User: Which surface does this minibinder cover on its target, a HicB family antitoxin of a type II toxin-antitoxin system from an Armatimonadota bacterium?

Target: MTFTVVLVREEDGGYSVSVPALPGCFTQGDDLPEALRNSIEAIECHLESLHGHGDPIPSDVESCSVDVRHTREAVIYKVAVGAAQPKEVAVA

Starting binder: GKLSERSKKYLAFMLKELRKTHEDTPEYRKLAKIFDEILENNEASAAIYEQIREIFKKMGIPDATLDQIFYYLSR

Here is the predicted structure of the unmutated complex.
């Protein structure tokens, strides 16, 4: 399955990550590749938590709004996550 | 157990994110002190996890966010 991630450049030079379909799912990275890798891990952790609590797994958003008033850069990616551990699935 | 550099970065980041919505509250200040203690001691006990859980309840932070923090602290 895939989820949209929003990466926002912070004043310290890193990226803050939010996941519009998963409120409260946050992570960060010092550069884009790190932030994207951390996004996949954070989403998988969040989905496992939802499953463990009996909460529904939301589907990805079709669109999202990004507040750019406080950043120099915002980037949007769709990341692939899975229930199994196949490396080819984790690299989309 | 000992905290990885990744876990320390995550704790610092989470504290920064929570400040954006809970800045200057008694709950946030208590949480920040606990996070600083974890970072200084390079470990977190079961008692500290329970303290964080109780603070998060008062702050209204979702269970999934709390579980994510525990995941990073345990890795």

Model: It covers a helix and the neighboring strands and loops. Binder helix 1 lies mainly over the strands, while helix 4 runs along the target helix from E41 to H53. All structures and binding effects here are computed estimates that only experiments could confirm.

User: Trial 1 makes K20->N and Q68->F in the binder. K20 forms a salt bridge with target E10, while Q68 hydrogen-bonds to the target's F26 backbone and touches A42 and C45. What happens?

Model: The pair is predicted to be harmful, and the variant has no reliable placement on the target. Losing either polar link could be responsible.

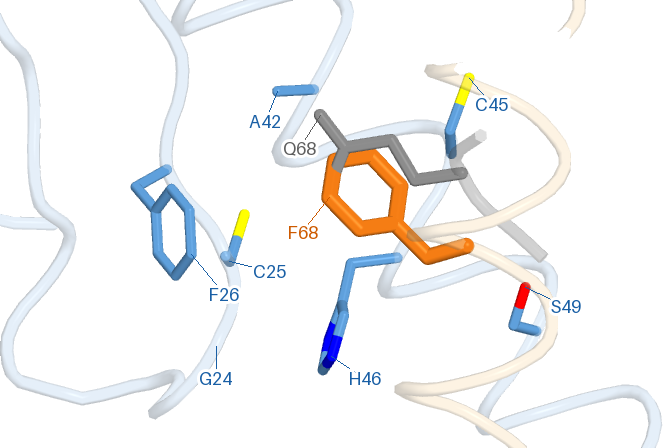
Q68->F near target F26, A42 and C45, with the old side chain gray, the new one orange and target residues blue. Each close-up shows one of several predicted models, with close polar atoms joined by dashes; the text follows the consensus of the predictions, so the two can differ.

User: Trial 2 combines K9->E and T65->I. K9 pairs with target D30, and T65 hydrogen-bonds to the backbone of target G24.

Model: This is a poorer predicted binder, with an uncertain position. Glutamate may repel D30, and isoleucine lacks threonine's hydroxyl, but their effects cannot be separated.

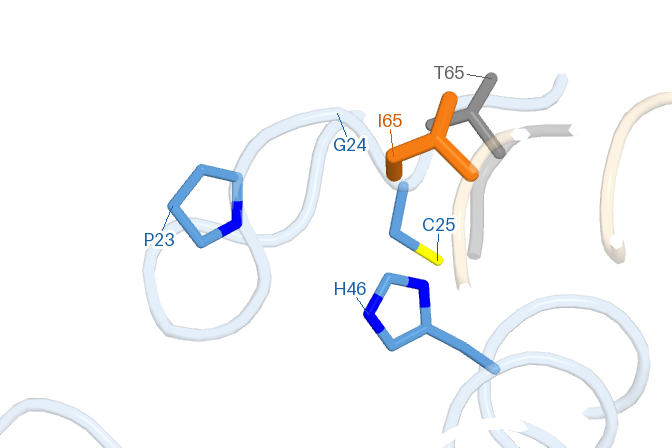
T65->I near target P23, G24, C25 and H46.

User: What about F13->N with A64->Y in trial 3? F13 rests on target S16, F26, T27 and Q28, and A64 meets target H46.

Model: Together they are predicted to diminish binding, leaving no dependable model of the complex. Asparagine may cover the strands poorly, or tyrosine may crowd the helix.

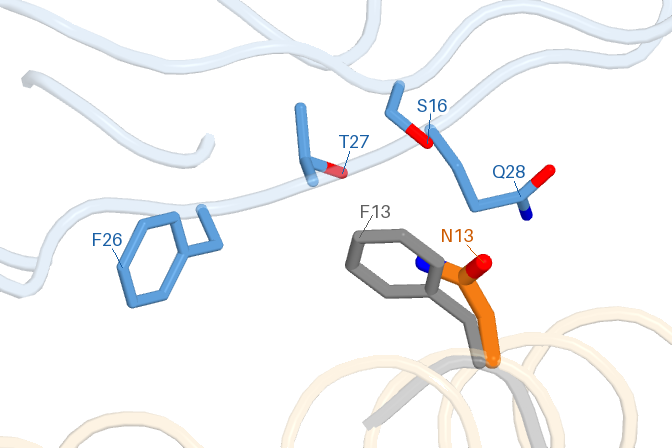
F13->N near target S16, F26, T27 and Q28, with the variant laid onto the earlier design's pose.

User: Trial 4 is D67->Y alone. The aspartate hydrogen-bonds to target S49 and H53.

Model: It is predicted to be harmless, with no clear gain, so it is not kept. Tyrosine lies against target C45, E48 and S49 and hydrogen-bonds to E48, which may roughly repay the lost bonds.

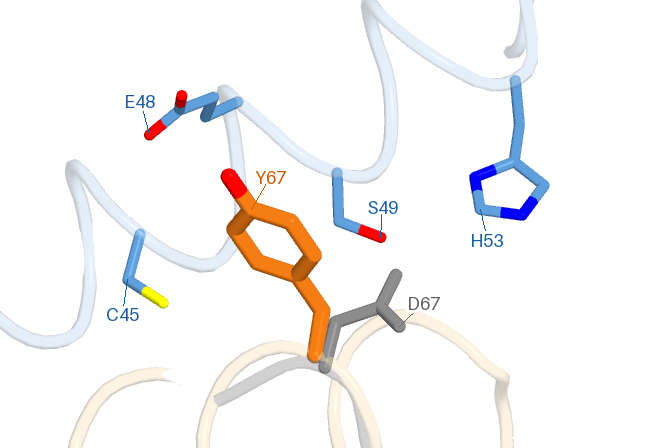
D67->Y near target C45, E48, S49 and H53.

User: In trial 5, K9->M replaces the lysine that pairs with target D30.

Model: Methionine is predicted to be harmful, and the binder's placement becomes uncertain. It is similar in length to lysine but neutral, suggesting that the positive charge matters here.

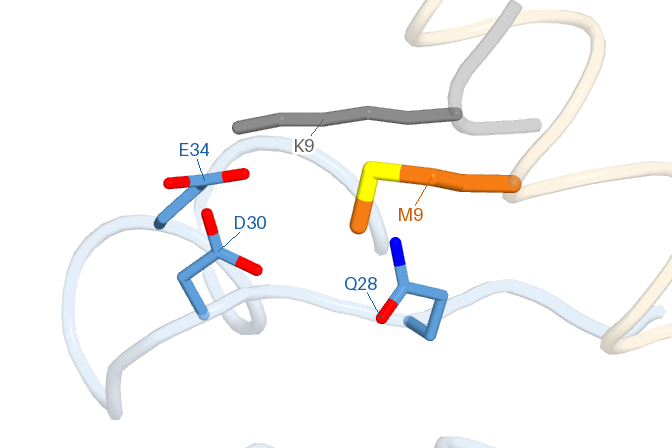
K9->M near target Q28, D30 and E34.

User: Trial 6 joins K9->T to Q68->F, changing the partners of target D30 and the F26 backbone.

Model: The result is a poorer predicted binder that cannot be positioned reliably. Losing lysine's charge could suffice, so phenylalanine's own effect stays unknown.

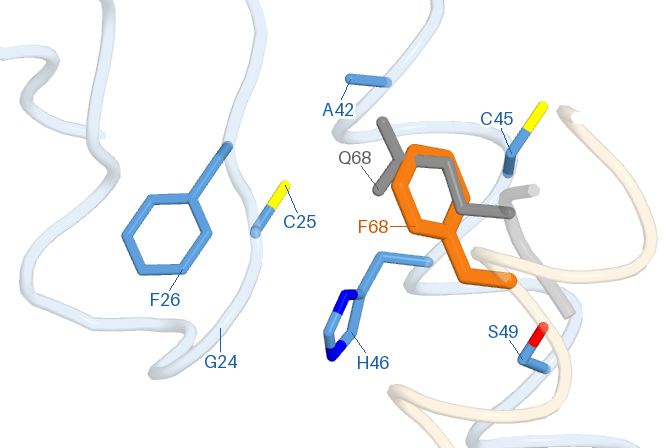
Q68->F near target G24, F26, A42 and C45.

User: Trial 7 uses K20->N and D67->S. K20 pairs with target E10, and D67 bonds to target S49 and H53.

Model: These substitutions are predicted to diminish binding, and no trustworthy arrangement emerges. Both shorten a side chain and remove a charge, so either may weaken a polar link. The starting sequence remains the working design.

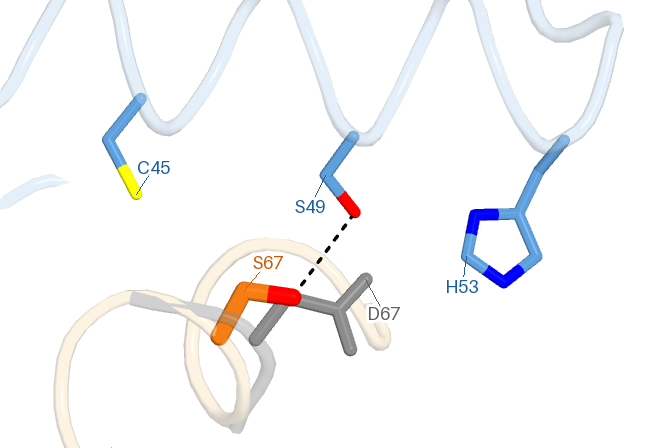
D67->S near target C45, S49 and H53.

User: Trial 8 brings T21->E and A64->P. T21 has no lasting target contact, and A64 touches target H46.

Model: The pair is predicted to boost binding and enters the working design. P64 reaches target H46, S49 and L50, while E21 makes no stable contact. Binder E17 also no longer sits close to the like-charged target E10. Proline may fill space while suiting the start of helix 4, though neither substitution is tested alone.

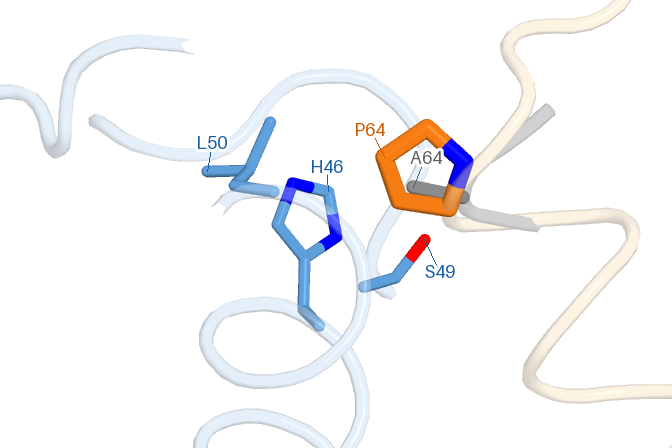
A64->P near target H46, S49 and L50.

User: Trial 9 is Q68->Y. The glutamine now bonds to the target's F26 backbone and touches C45.

Model: Tyrosine is predicted to be helpful and is carried forward. It lies against target E41, A42 and C45 and hydrogen-bonds to E41. Binder Y10 picks up the F26 backbone bond and touches T27, while binder Y71 leaves C45. A ring with a hydroxyl seems to suit this partly polar patch. Phenylalanine lacks that hydroxyl, but its trials include other substitutions, so the comparison is inconclusive.

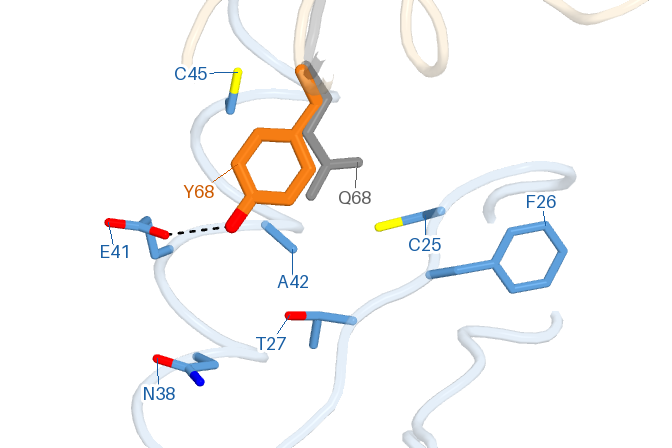
Q68->Y near target F26, E41, A42 and C45.

User: How does D63->I fare in trial 10? The aspartate leans on target H53.

Model: It gives a better predicted binder and joins the working design. Isoleucine touches the same histidine, so the contacts alone do not explain the gain. A nonpolar side chain may be easier to shield from water there.

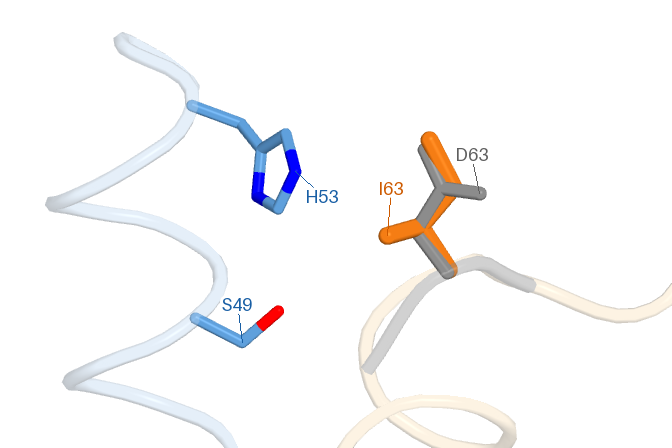
D63->I near target S49 and H53.

User: Trial 11 makes F13->T, at the ring covering target S16, F26, T27 and Q28.

Model: This is predicted to diminish binding sharply. Threonine reaches only Q28, and binder Y10 loses its F26 backbone bond, although binder Y71 regains C45. A small side chain probably cannot span this surface, which also fits the earlier asparagine variant.

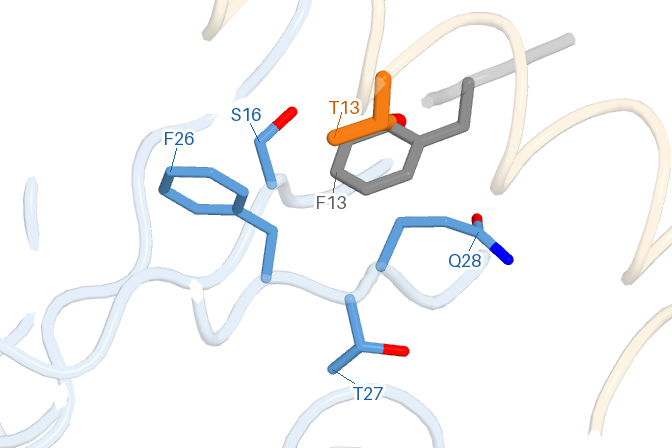
F13->T near target S16, F26, T27 and Q28.

User: Trial 12 combines K9->E and D67->S. K9 touches target Q28 and pairs with D30, while D67 now bonds to target S49 and touches V91.

Model: The variant is a far poorer predicted binder. E9 puts a negative charge beside D30, and S67 keeps only the S49 hydrogen bond. Binder R6 swaps target N38 and E41 for D30 and E34, and binder Y10 loses its backbone bond. Repulsion plausibly drives this rearrangement, but serine may share the blame.

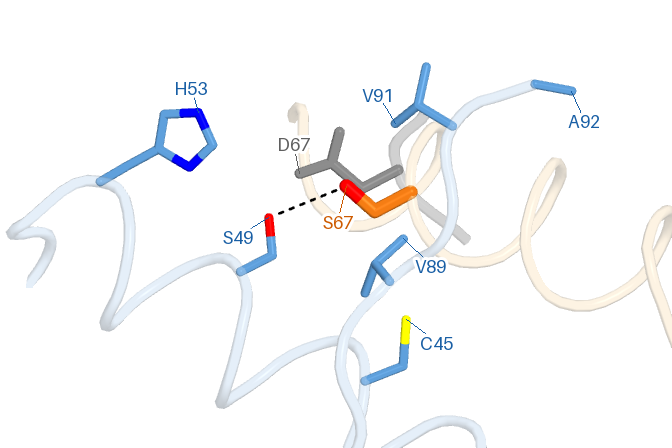
D67->S near target S49, H53 and V91.

User: Trial 13 changes that same neighbor of target S49 and V91 on its own, with D67->T.

Model: Threonine is predicted to be harmful. It keeps the bond and contact with S49 but loses V91. Since tyrosine is tolerated in an earlier design, charge seems dispensable, and threonine's branched shape may simply suit the helix less well.

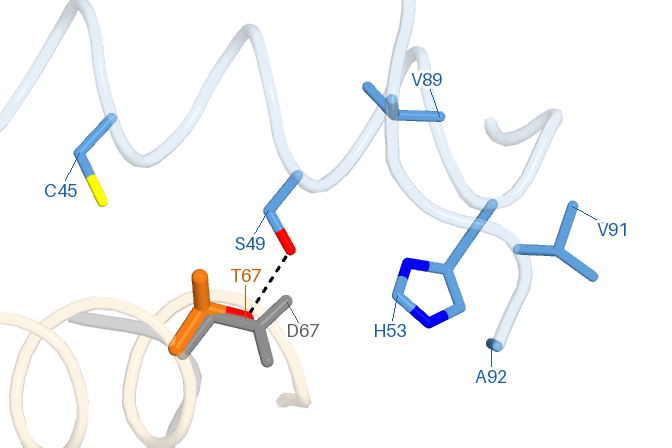
D67->T near target S49, H53 and V91.

User: Trial 14 pairs P64->N with D67->F. P64 sits against target H46, S49 and L50, and D67 meets target S49 and V91.

Model: Together they are predicted to be very harmful, with no credible docking. Asparagine may lose proline's snug fit, and phenylalanine cannot hydrogen-bond through its side chain. Either could matter.

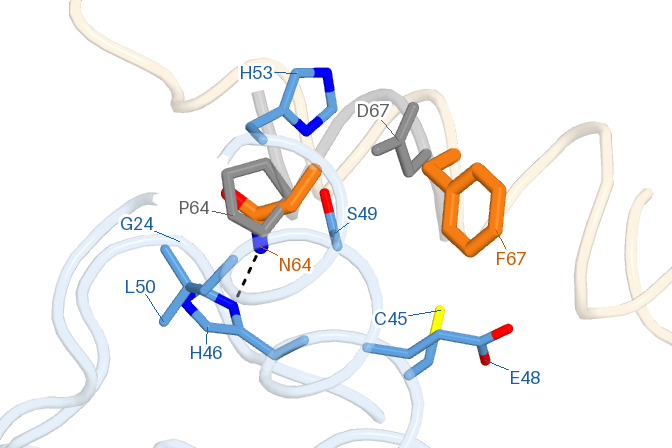
P64->N and D67->F near target H46, S49, L50 and H53.

User: Trial 15 is F70->L, at a residue with no consistent target contact.

Model: Leucine is predicted to diminish binding. It makes no consistent contact either, so the interface offers no explanation. The ring might support the binder's own fold.

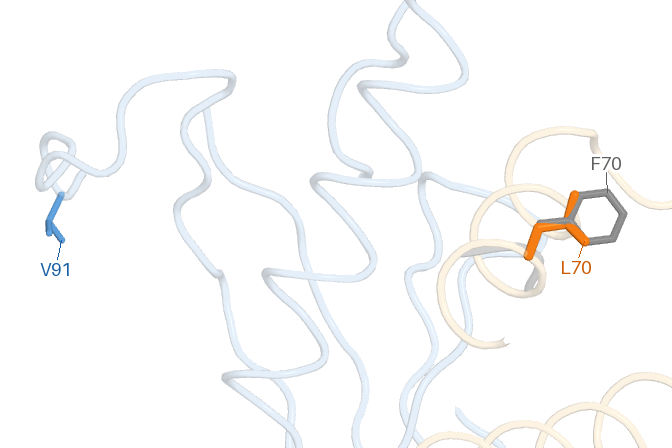
F70->L shown with target V91.

User: Trial 16 makes K33->R and Y72->L. K33, in helix 2, has no lasting target contact, and Y72 hydrogen-bonds to target E41.

Model: The pair is predicted to be helpful and is kept. R33 makes no stable contact, and L72 only grazes E41. Binder P62 now meets target G24, and binder Y71 returns to C45. Leucine may let helix 4 settle closer, but the credit cannot be assigned to either substitution.

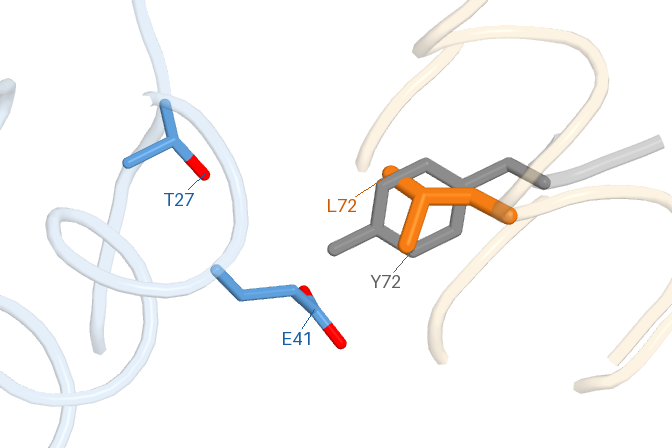
Y72->L near target T27 and E41.

User: Which design is best overall, and what does this target want?

Model: The trial 16 design is a far better predicted binder than the start, with a confidently modelled interface. It carries T21->E, K33->R, D63->I, A64->P, Q68->Y and Y72->L.

Final binder: GKLSERSKKYLAFMLKELRKEHEDTPEYRKLARIFDEILENNEASAAIYEQIREIFKKMGIPIPTLDYIFYLLSR

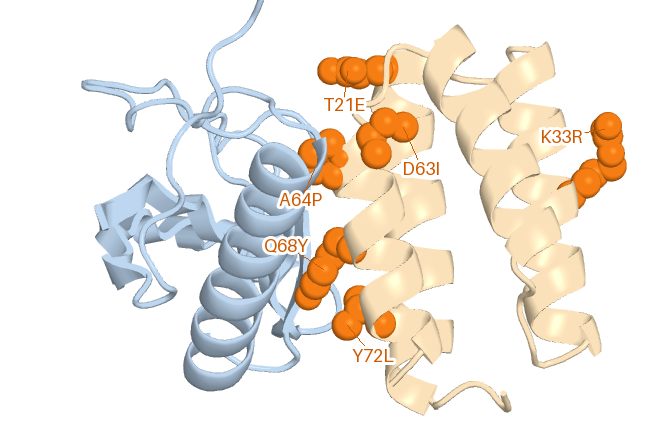
The final complex, with the target pale blue, the binder pale orange and side chains that differ from the start as orange spheres.

On binder helix 1, the predictions favor a large aromatic at position 13 across the target's strands, supported by Y10 and M14 at target F26. They also favor positive side chains facing target acids: K9 at D30, R6 at E41 and, in the final model, K16 at E10.

On helix 4, they favor nonpolar isoleucine at 63 and compact proline at 64, the latter against target H46, S49 and L50. T65 and D67 supply hydrogen bonds to the target's G24 backbone and S49. Tyrosines at 68 and 71 cover target C45 while bonding to E41.

The predictions argue against removing or reversing the charge at binder position 9, shrinking F13, placing threonine at 67, or trading F70 for leucine.